# Side-chain swaps in a minibinder against an ECF sigma factor

The starting design is a 67-residue minibinder that lays three strands against its target, a Bacteroidota RNA polymerase sigma-70 factor of the ECF subfamily.

Target sequence: MDGDRHAATLLVRRTEKLVAQIVFKMLGNHPDRKDLTQDIYLKTFRYLPRFRFQCKLSTWVAQISYTTCLDHLQKYRLELITISTGDELSLGNTCSQEISGDIPDASQLLSIKERSEILEKLSTTLPPVYRTLITLFHKEELSVEEIRDITGLPVGTVKNYLFRARKVLKESLLNHYSKEDL

Starting design: MKITVELDENLKQGFTPVFVEIEDGGKKVAVLMSYFFKKPSELTEEVLRRFKEMAVAKALERLRKLQ

Here is the predicted structure of the unmutated complex.
């Protein structure tokens, strides 16, 4: 019992940053984030006896995090569409947020780290799954295989979605700088 | 003007992303949107068509703002 409580505490501490990143990127600033984080860990501990160590524990917890958030989006999104008029779909996941804050000049983006930070900031304009993939690949530096294991998307699909997301972000960046400084 | 529309149906994952790219006069705009659903039966042909139309309209709106 005492060893189990210590191991549980260590698991939470080792995974909480990654879980928080997935929840934030999937849900944004939704007030449900704290409740979903609790649900994620309740599921994690419920299923932990079945974990067979075929992947990293952090990857497994990330999988639970992603699927829990995706399930929430599917439920919440359906209710929004039903409330909206039949003349238009209410897609609360549309990329409608303006890029805010200070974005460095293109000439100042010299390192891979700096480009990753800019891509993450711009990624807030992407739909939830796409901004999550960008964060997992560029910020958390996970492999496409690890992202497949987390999301259940085939490797080819993960690569394609990352390509499309980067293309959207690149064009947003170029249009931003051509309007002001280029 | 060239408009490219690509849509995936991730039925097991319960979402369908659409990618729209518009190229006009040397300007490029790209938009990604996703539609989330609980059951595959909710993704009817009419829903897909309206979703594609919304994505194209969004891309055209962004293109107009560049001019």
């Amino acid at each position: 019992m005492d060893g189990d409580r210590h191991a549980a505490t260590l698991l939470v501490r080792r995974t909480e940053k990654l879980v928080a990143q997935i929840v934030f990127k999937m849900l944004g600033n939704h007030p449900d984030r704290k409740d979903l984080t609790q649900d994620i860990y309740l599921k994690t501990f419920r299923y932990l006896p079945r974990f067979r160590f075929q992947c990293k524990l952090s990857t497994w917890v990330a999988q639970i995090s992603y699927t829990t958030c995706l399930d929430h989006l599917q439920k919440y999104r359906l209710e929004l569409i039903t409330i909206s008029t039949g003349d238009e779909l209410s897609l609360g996941n549309t990329c409608s947020q303006e890029i805010s804050g200070d974005i460095p000049d293109a000439s100042q983006l010299l390192s891979i780290k700096e480009r990753s930070e800019i891509l993450e900031k711009l990624s807030t304009t992407l739909p939830p799954v796409y901004r999550t993939l960008i964060t997992l690949f560029h910020k958390e530096e996970l492999s496409v295989e690890e992202i497949r294991d987390i999301t259940g998307l085939p490797v080819g699909t993960v690569k394609n979605y990352l390509f499309r997301a980067r293309k959207v972000l690149k064009e947003s960046l170029l249009n931003h700088y051509s309007k002001e400084d280029l | 003007m060239k408009i490219t529309v690509e849509l995936d149906e991730n039925l097991k994952q319960g979402f369908t992303p659409v990618f729209v790219e518009i190229e006009d006069g040397g300007k490029k705009v790209a938009v990604l949107m996703s539609y989330f659903f609980k059951k595959p039966s909710e993704l009817t042909e009419e829903v897909l068509r309206r979703f594609k139309e919304m994505a194209v309209a969004k891309a055209l709106e962004r293109l107009r703002k560049l001019q």

On the binder's first strand, Glu6 and Asp8 form salt bridges with target Arg164. On the second, Phe15 and Pro17 rest against target Tyr161. On the third, Leu32 meets target Pro127, Tyr130 and Val168, while Phe36 lies between a target helix bearing Leu70, Leu73 and Gln74 and the target's Pro128 and Val129.

All structures and binding effects here are computed from modelled interfaces, not measured. Each variant is compared with the current lead, initially the starting design.

## E42M

Per the model, E42M probably leaves recognition of the target intact. In a binder loop, Glu42 only grazes target Leu78, whereas methionine packs against it. That hydrophobic gain may be offset by the loss of binder Asp8's salt bridge to target Arg164. The swap is not kept.

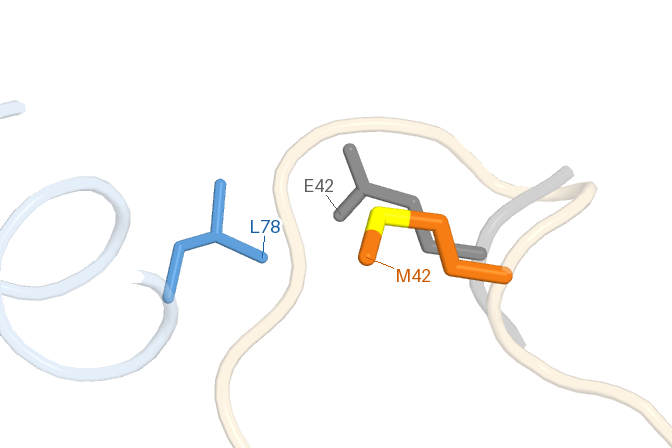
E42M near target Leu78, with the old side chain gray, the new one orange and target residues blue. Each close-up shows one of several predicted models, with close polar atoms joined by dashes; the description keeps to bonds found in a majority of the models.

## F36Y and K58D

Relative to the current lead, F36Y with K58D makes the predicted interaction far weaker. The first swap adds a hydroxyl to a well-packed ring; the second reverses a charge on the binder's helix, where Lys58 brushes target Ser96. The model finds no reliable pose, and this variant alone cannot show which swap is responsible. Neither is kept.

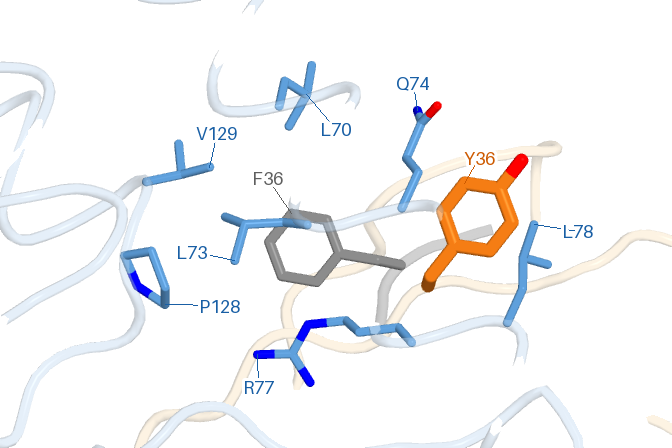
F36Y with target Leu70, Leu73, Gln74, Arg77, Pro128 and Val129.

## F36Y and F37L

Predicted affinity for the F36Y and F37L variant goes down. Of the phenylalanine's former partners, binder Tyr36 retains only target Leu73. Next door, leucine loses the light touch that Phe37 has on target Gln74. The binder's first strand also gives up polar contacts with target Tyr161 and Arg164, suggesting a wider shift in fit. The lead is unchanged.

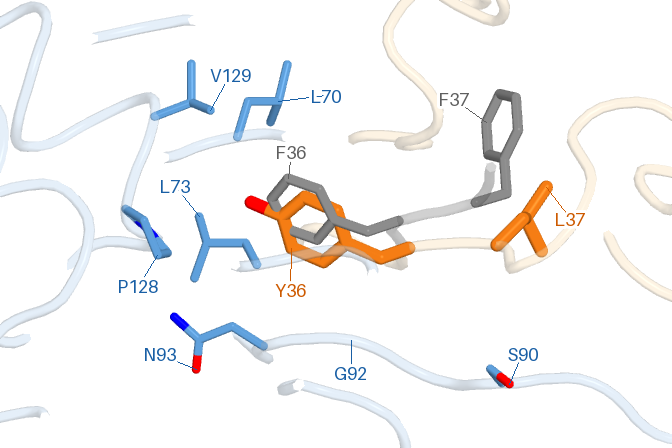
F36Y and F37L with target Leu70, Leu73, Pro128 and Val129.

## F36Y

F36Y alone, compared with the current lead, is predicted to enhance affinity. Tyrosine packs on target Leu70, Leu73 and Gln74, and binder Asp8 gains packing on target Tyr161. A ring with a polar tip may suit this partly polar surface, though its lost contacts with target Arg77, Pro128 and Val129 leave the gain poorly explained.

This variant becomes the current lead. It also implicates K58D and F37L in the preceding losses, at least alongside Tyr36.

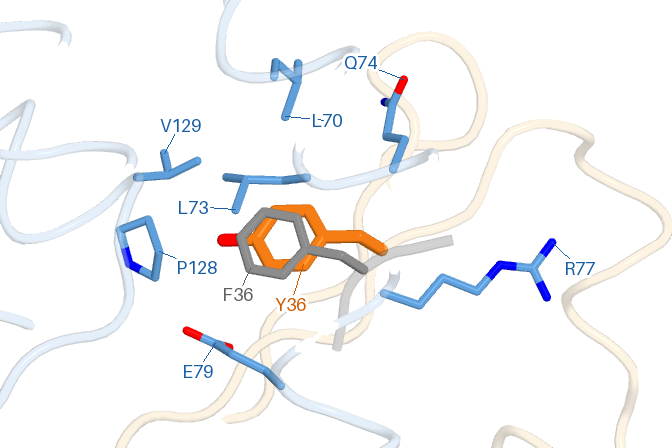
F36Y with target Leu70, Leu73, Gln74, Arg77, Pro128 and Val129.

## D8Y and Q13W

For D8Y with Q13W, the predicted call is much worse. In the lead, binder Asp8 bonds to target Tyr161 and Arg164, while the loop residue Gln13 packs on target Leu153 and hydrogen-bonds to the backbone of target Gly152. With aromatics at both positions, no dependable pose emerges. Lost charge, added bulk or both could be responsible, and the pair is dropped.

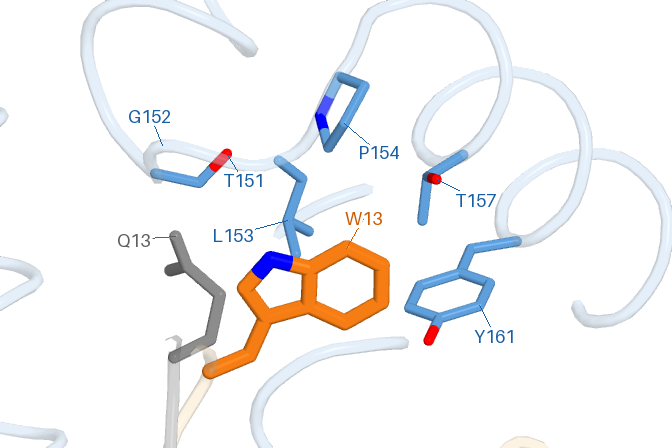
Q13W with target Thr151, Gly152, Leu153 and Tyr161.

## S34H and Y36M

Per the model, S34H with Y36M probably impairs recognition of the target. On the binder's third strand, histidine packs on target Pro127 and Pro128, where serine makes only glancing contact. Methionine keeps target Leu73 and Gln74 and reaches Arg77, but loses Leu70. A flexible chain may fill this site less well than a ring, although the histidine could also be at fault. Neither is kept.

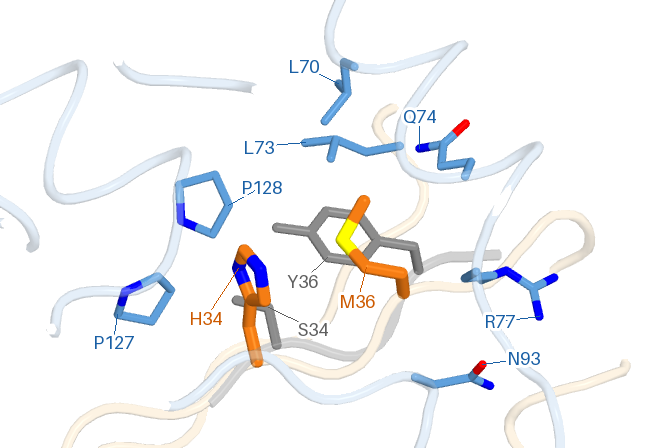
Y36M and S34H with target Leu70, Leu73, Gln74, Arg77, Pro127 and Pro128.

## K38R

Relative to the current lead, K38R makes the modelled interaction neither stronger nor weaker. This binder loop residue stays positive and extends its packing from target Gln74 to Lys75 and Leu78. Meanwhile, binder Glu42 loses a salt bridge with target Arg77, so gains and losses may cancel. Lysine stays.

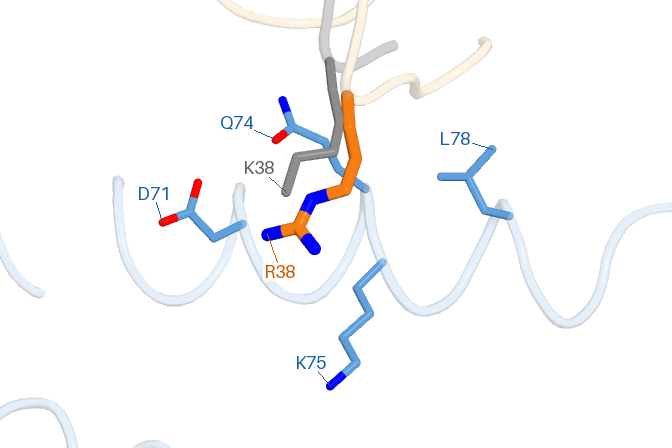
K38R with target Asp71, Gln74, Lys75 and Leu78.

## E6R and F15Y

Predicted affinity for the E6R and F15Y variant goes down. Arginine replaces binder Glu6's salt bridge to target Arg164 with a close approach of like charges. Tyrosine at binder position 15 keeps target Val129 and Tyr161 but loses Leu153. Repulsion and poorer hydrophobic packing are both plausible causes, and both swaps are discarded.

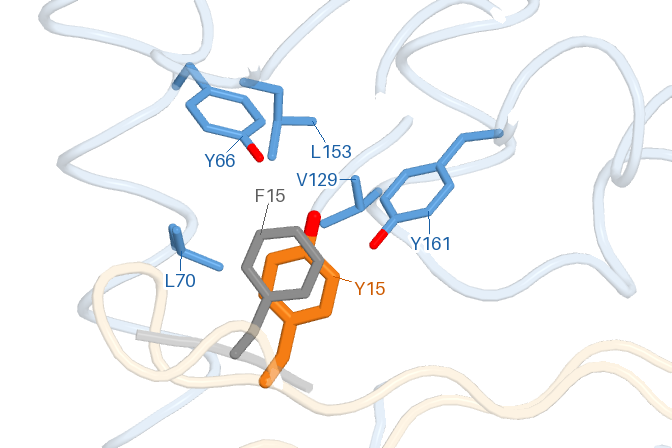
F15Y with target Val129, Leu153 and Tyr161.

## K38G and R62M

K38G with R62M, compared with the current lead, is predicted to reduce affinity sharply. Glycine removes the side chain that packs on target Gln74 and may loosen the binder's loop. On the binder's helix, methionine cannot reproduce Arg62's hydrogen bond to target Ser172. The model cannot place this variant with confidence, so these explanations remain tentative. The lead stands.

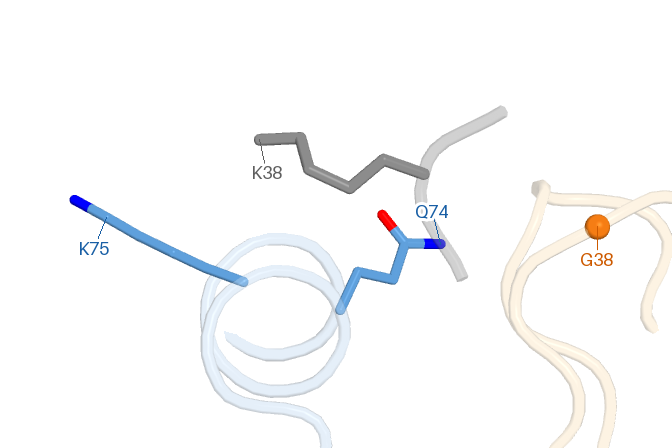
K38G, laid onto the earlier design's pose, with target Gln74 and Lys75.

## D8E and Y35M

For D8E with Y35M, the predicted call is better. The longer glutamate keeps the hydrogen bond and packing with target Tyr161, though not the salt bridge to Arg164. Methionine packs on target Ile81, whereas the lead's Tyr35 has no consistent partner. Binder Gln13 also gains hydrogen bonds to target Tyr66 and the backbone of Thr151.

The hydrophobic contact and the resettled loop may both help, but neither swap can be credited separately. Both join F36Y in the current lead.

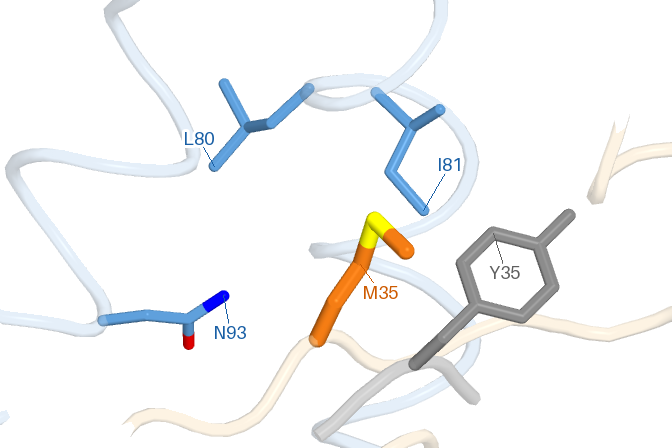
Y35M with target Leu80, Ile81 and Asn93.

## N10W and Y36R

Per the model, N10W with Y36R probably impairs recognition severely, leaving no credible pose. Tryptophan adds bulk where binder Asn10 skims target Leu153 and Tyr161. Arginine replaces a ring that, in this lead, packs on target Leu70, Leu73, Pro128 and Val129. A positive charge seems ill suited to those nonpolar residues and nearby target Arg77, but its effect is not isolated. The pair is dropped.

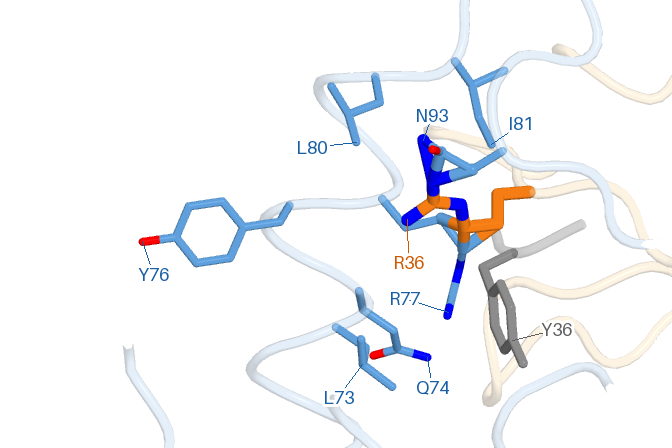
Y36R with target Leu73, Gln74, Arg77 and Ile81.

## Q13V and K58H

Relative to the current lead, Q13V with K58H makes the predicted interaction far weaker. Valine's side chain cannot form the hydrogen bonds that binder Gln13 makes with target Tyr66 and Thr151. Histidine, usually neutral, is a poor substitute for binder Lys58, which here forms a salt bridge with target Glu98. Either loss might explain why no reliable pose is found. Neither swap is kept.

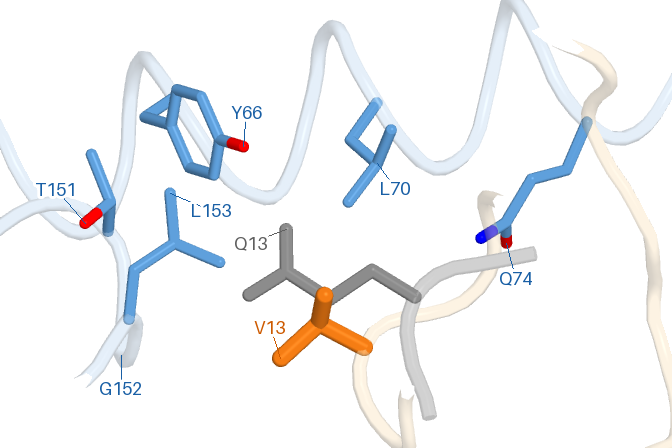
Q13V with target Tyr66, Leu70, Gln74, Thr151 and Leu153.

## P17N and A30V

Predicted affinity for the P17N and A30V variant goes up. On the binder's second strand, proline only packs against target Tyr130 and Tyr161, whereas asparagine hydrogen-bonds to both and still packs on Tyr130. On the third strand, valine keeps alanine's contacts with target Val168 and Glu171.

The new bonds offer an appealing explanation. However, removing proline also restores a backbone NH, and valine favors strands more than alanine does, so either swap may help the fold. Both enter the current lead.

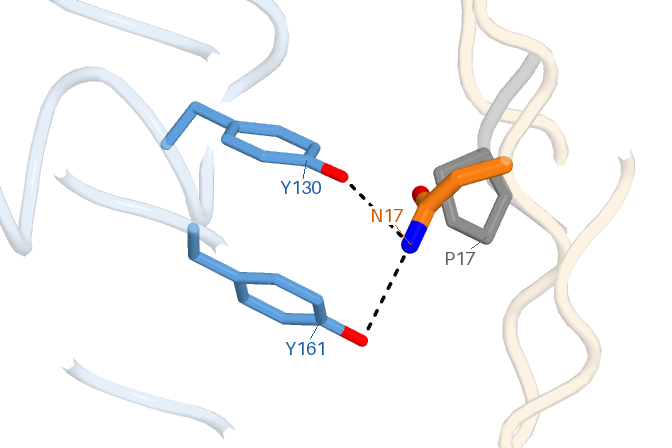
P17N with target Tyr130 and Tyr161.

## Q13H and K58R

Q13H with K58R, compared with the current lead, is predicted to preserve affinity. Histidine gives up glutamine's bonds to target Tyr66 and Thr151 but bonds to the backbone of Gly152 and still packs on Leu153. Arginine just reaches target Leu89, while Lys58 has no steady partner in this lead. Retaining polarity and charge may be why the pair is tolerated, but the lead is unchanged.

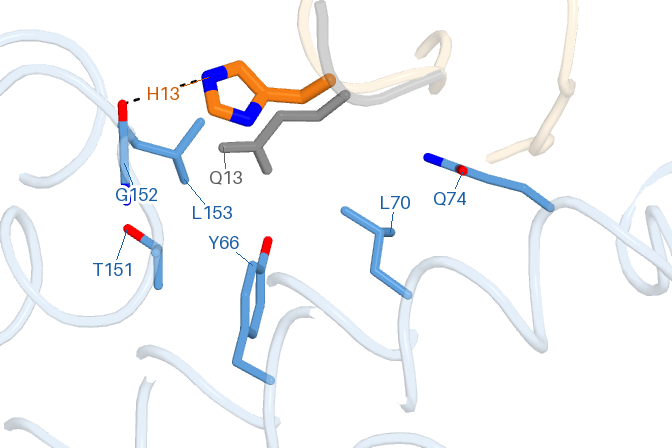
Q13H with target Tyr66, Thr151, Gly152 and Leu153.

## F37I

For F37I, the predicted call is worse. Both side chains merely graze target Gln74, and binder Tyr36 even gains a hydrogen bond to the backbone of target Val129, so the contacts do not explain the loss. Since leucine also fares poorly here, the ring may support the binder's own structure. Phe37 stays.

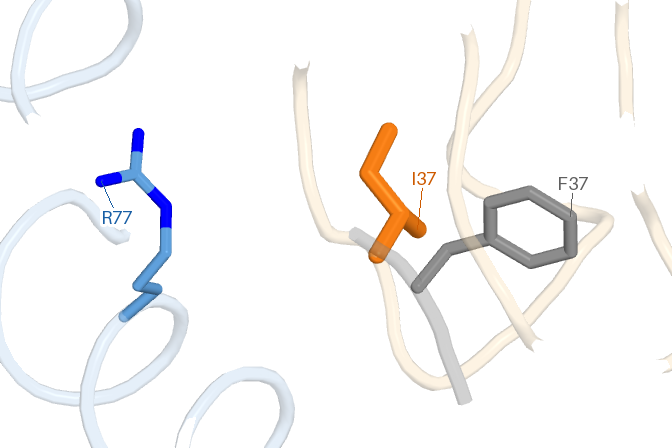
F37I with target Arg77.

## L32F and K58E

Per the model, L32F with K58E probably impairs recognition greatly. Phenylalanine keeps leucine's contacts with target Pro127, Tyr130 and Val168 and adds Arg164, while binder Glu8 loses its hydrogen bond to target Tyr161. Neither residue at binder position 58 touches the target consistently. The larger ring may disturb the fit, but the resemblance to K58D also casts suspicion on the charge reversal. Both are discarded.

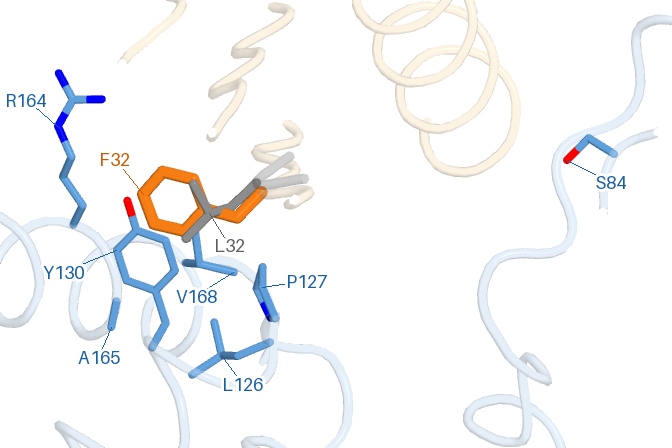
L32F with target Pro127, Tyr130, Arg164 and Val168.

## S34T and M54R

Relative to the current lead, S34T with M54R makes the predicted interaction weaker. Threonine packs on target Pro127 just as serine does. On the binder's helix, arginine loses Met54's packing on target Leu91 and only brushes Ser90. That lost hydrophobic contact is the more visible cause, though threonine is not tested alone. Neither is kept.

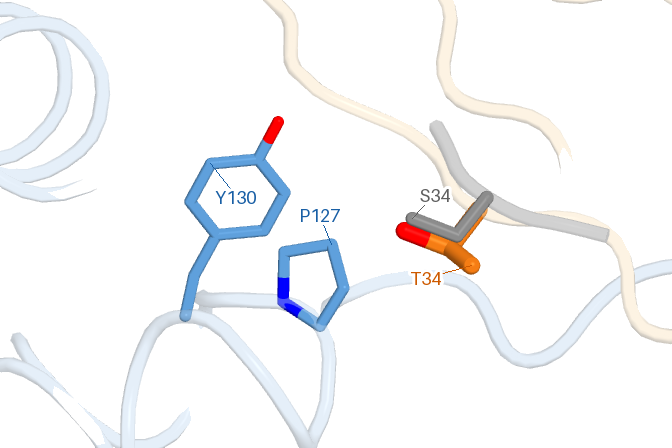
S34T with target Pro127 and Tyr130.

## The design with D8E, P17N, A30V, Y35M and F36Y

The best design overall carries these five swaps. It has a confidently modelled interface and is predicted to bind far better than the starting design.

Final sequence: MKITVELEENLKQGFTNVFVEIEDGGKKVVVLMSMYFKKPSELTEEVLRRFKEMAVAKALERLRKLQ

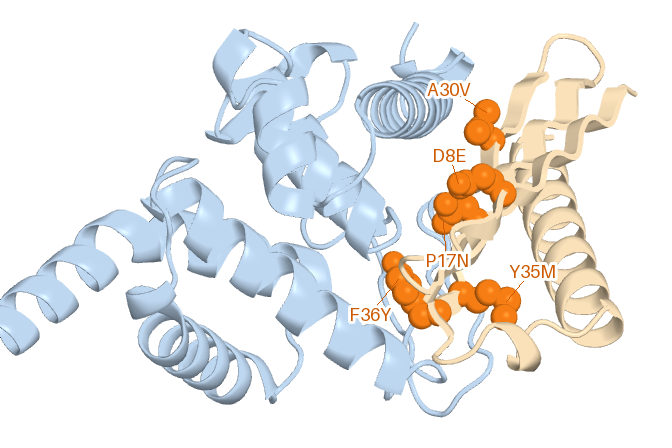
The whole final complex, with the target pale blue, the binder pale orange and side chains that differ from the start as orange spheres.

## What this target wants from a binder

The predictions favor an aromatic residue at binder position 36, with tyrosine preferred to phenylalanine, against target Leu70, Leu73 and Gln74. The best design adds nonpolar contacts from Phe15 to target Val129 and Tyr161, from Val30 and Leu32 to target Val168, and from Met54 to target Leu91. Its Met35 does not retain a clear contact with target Ile81.

Polar partners surround this packing. Binder Glu8 and Asn17 hydrogen-bond to target Tyr161, and Asn17 also to target Tyr130. Binder Glu6 and Glu21 pair with target Arg164 and Lys167, and binder Lys38 with target Asp71. Position 13 appears to suit a hydrogen-bonding side chain, glutamine or histidine, near target Leu153.

The predictions also favor keeping Phe37 and a positive residue at binder position 58, despite their sparse contacts. They argue against aliphatic swaps at 37 and acidic ones at 58. More tentatively, because the evidence comes from paired swaps, they disfavor positive charge at binder positions 6, 36 and 54, added aromatic bulk at 8, 10, 13 and 32, and stripping the charged side chains from 38 and 62.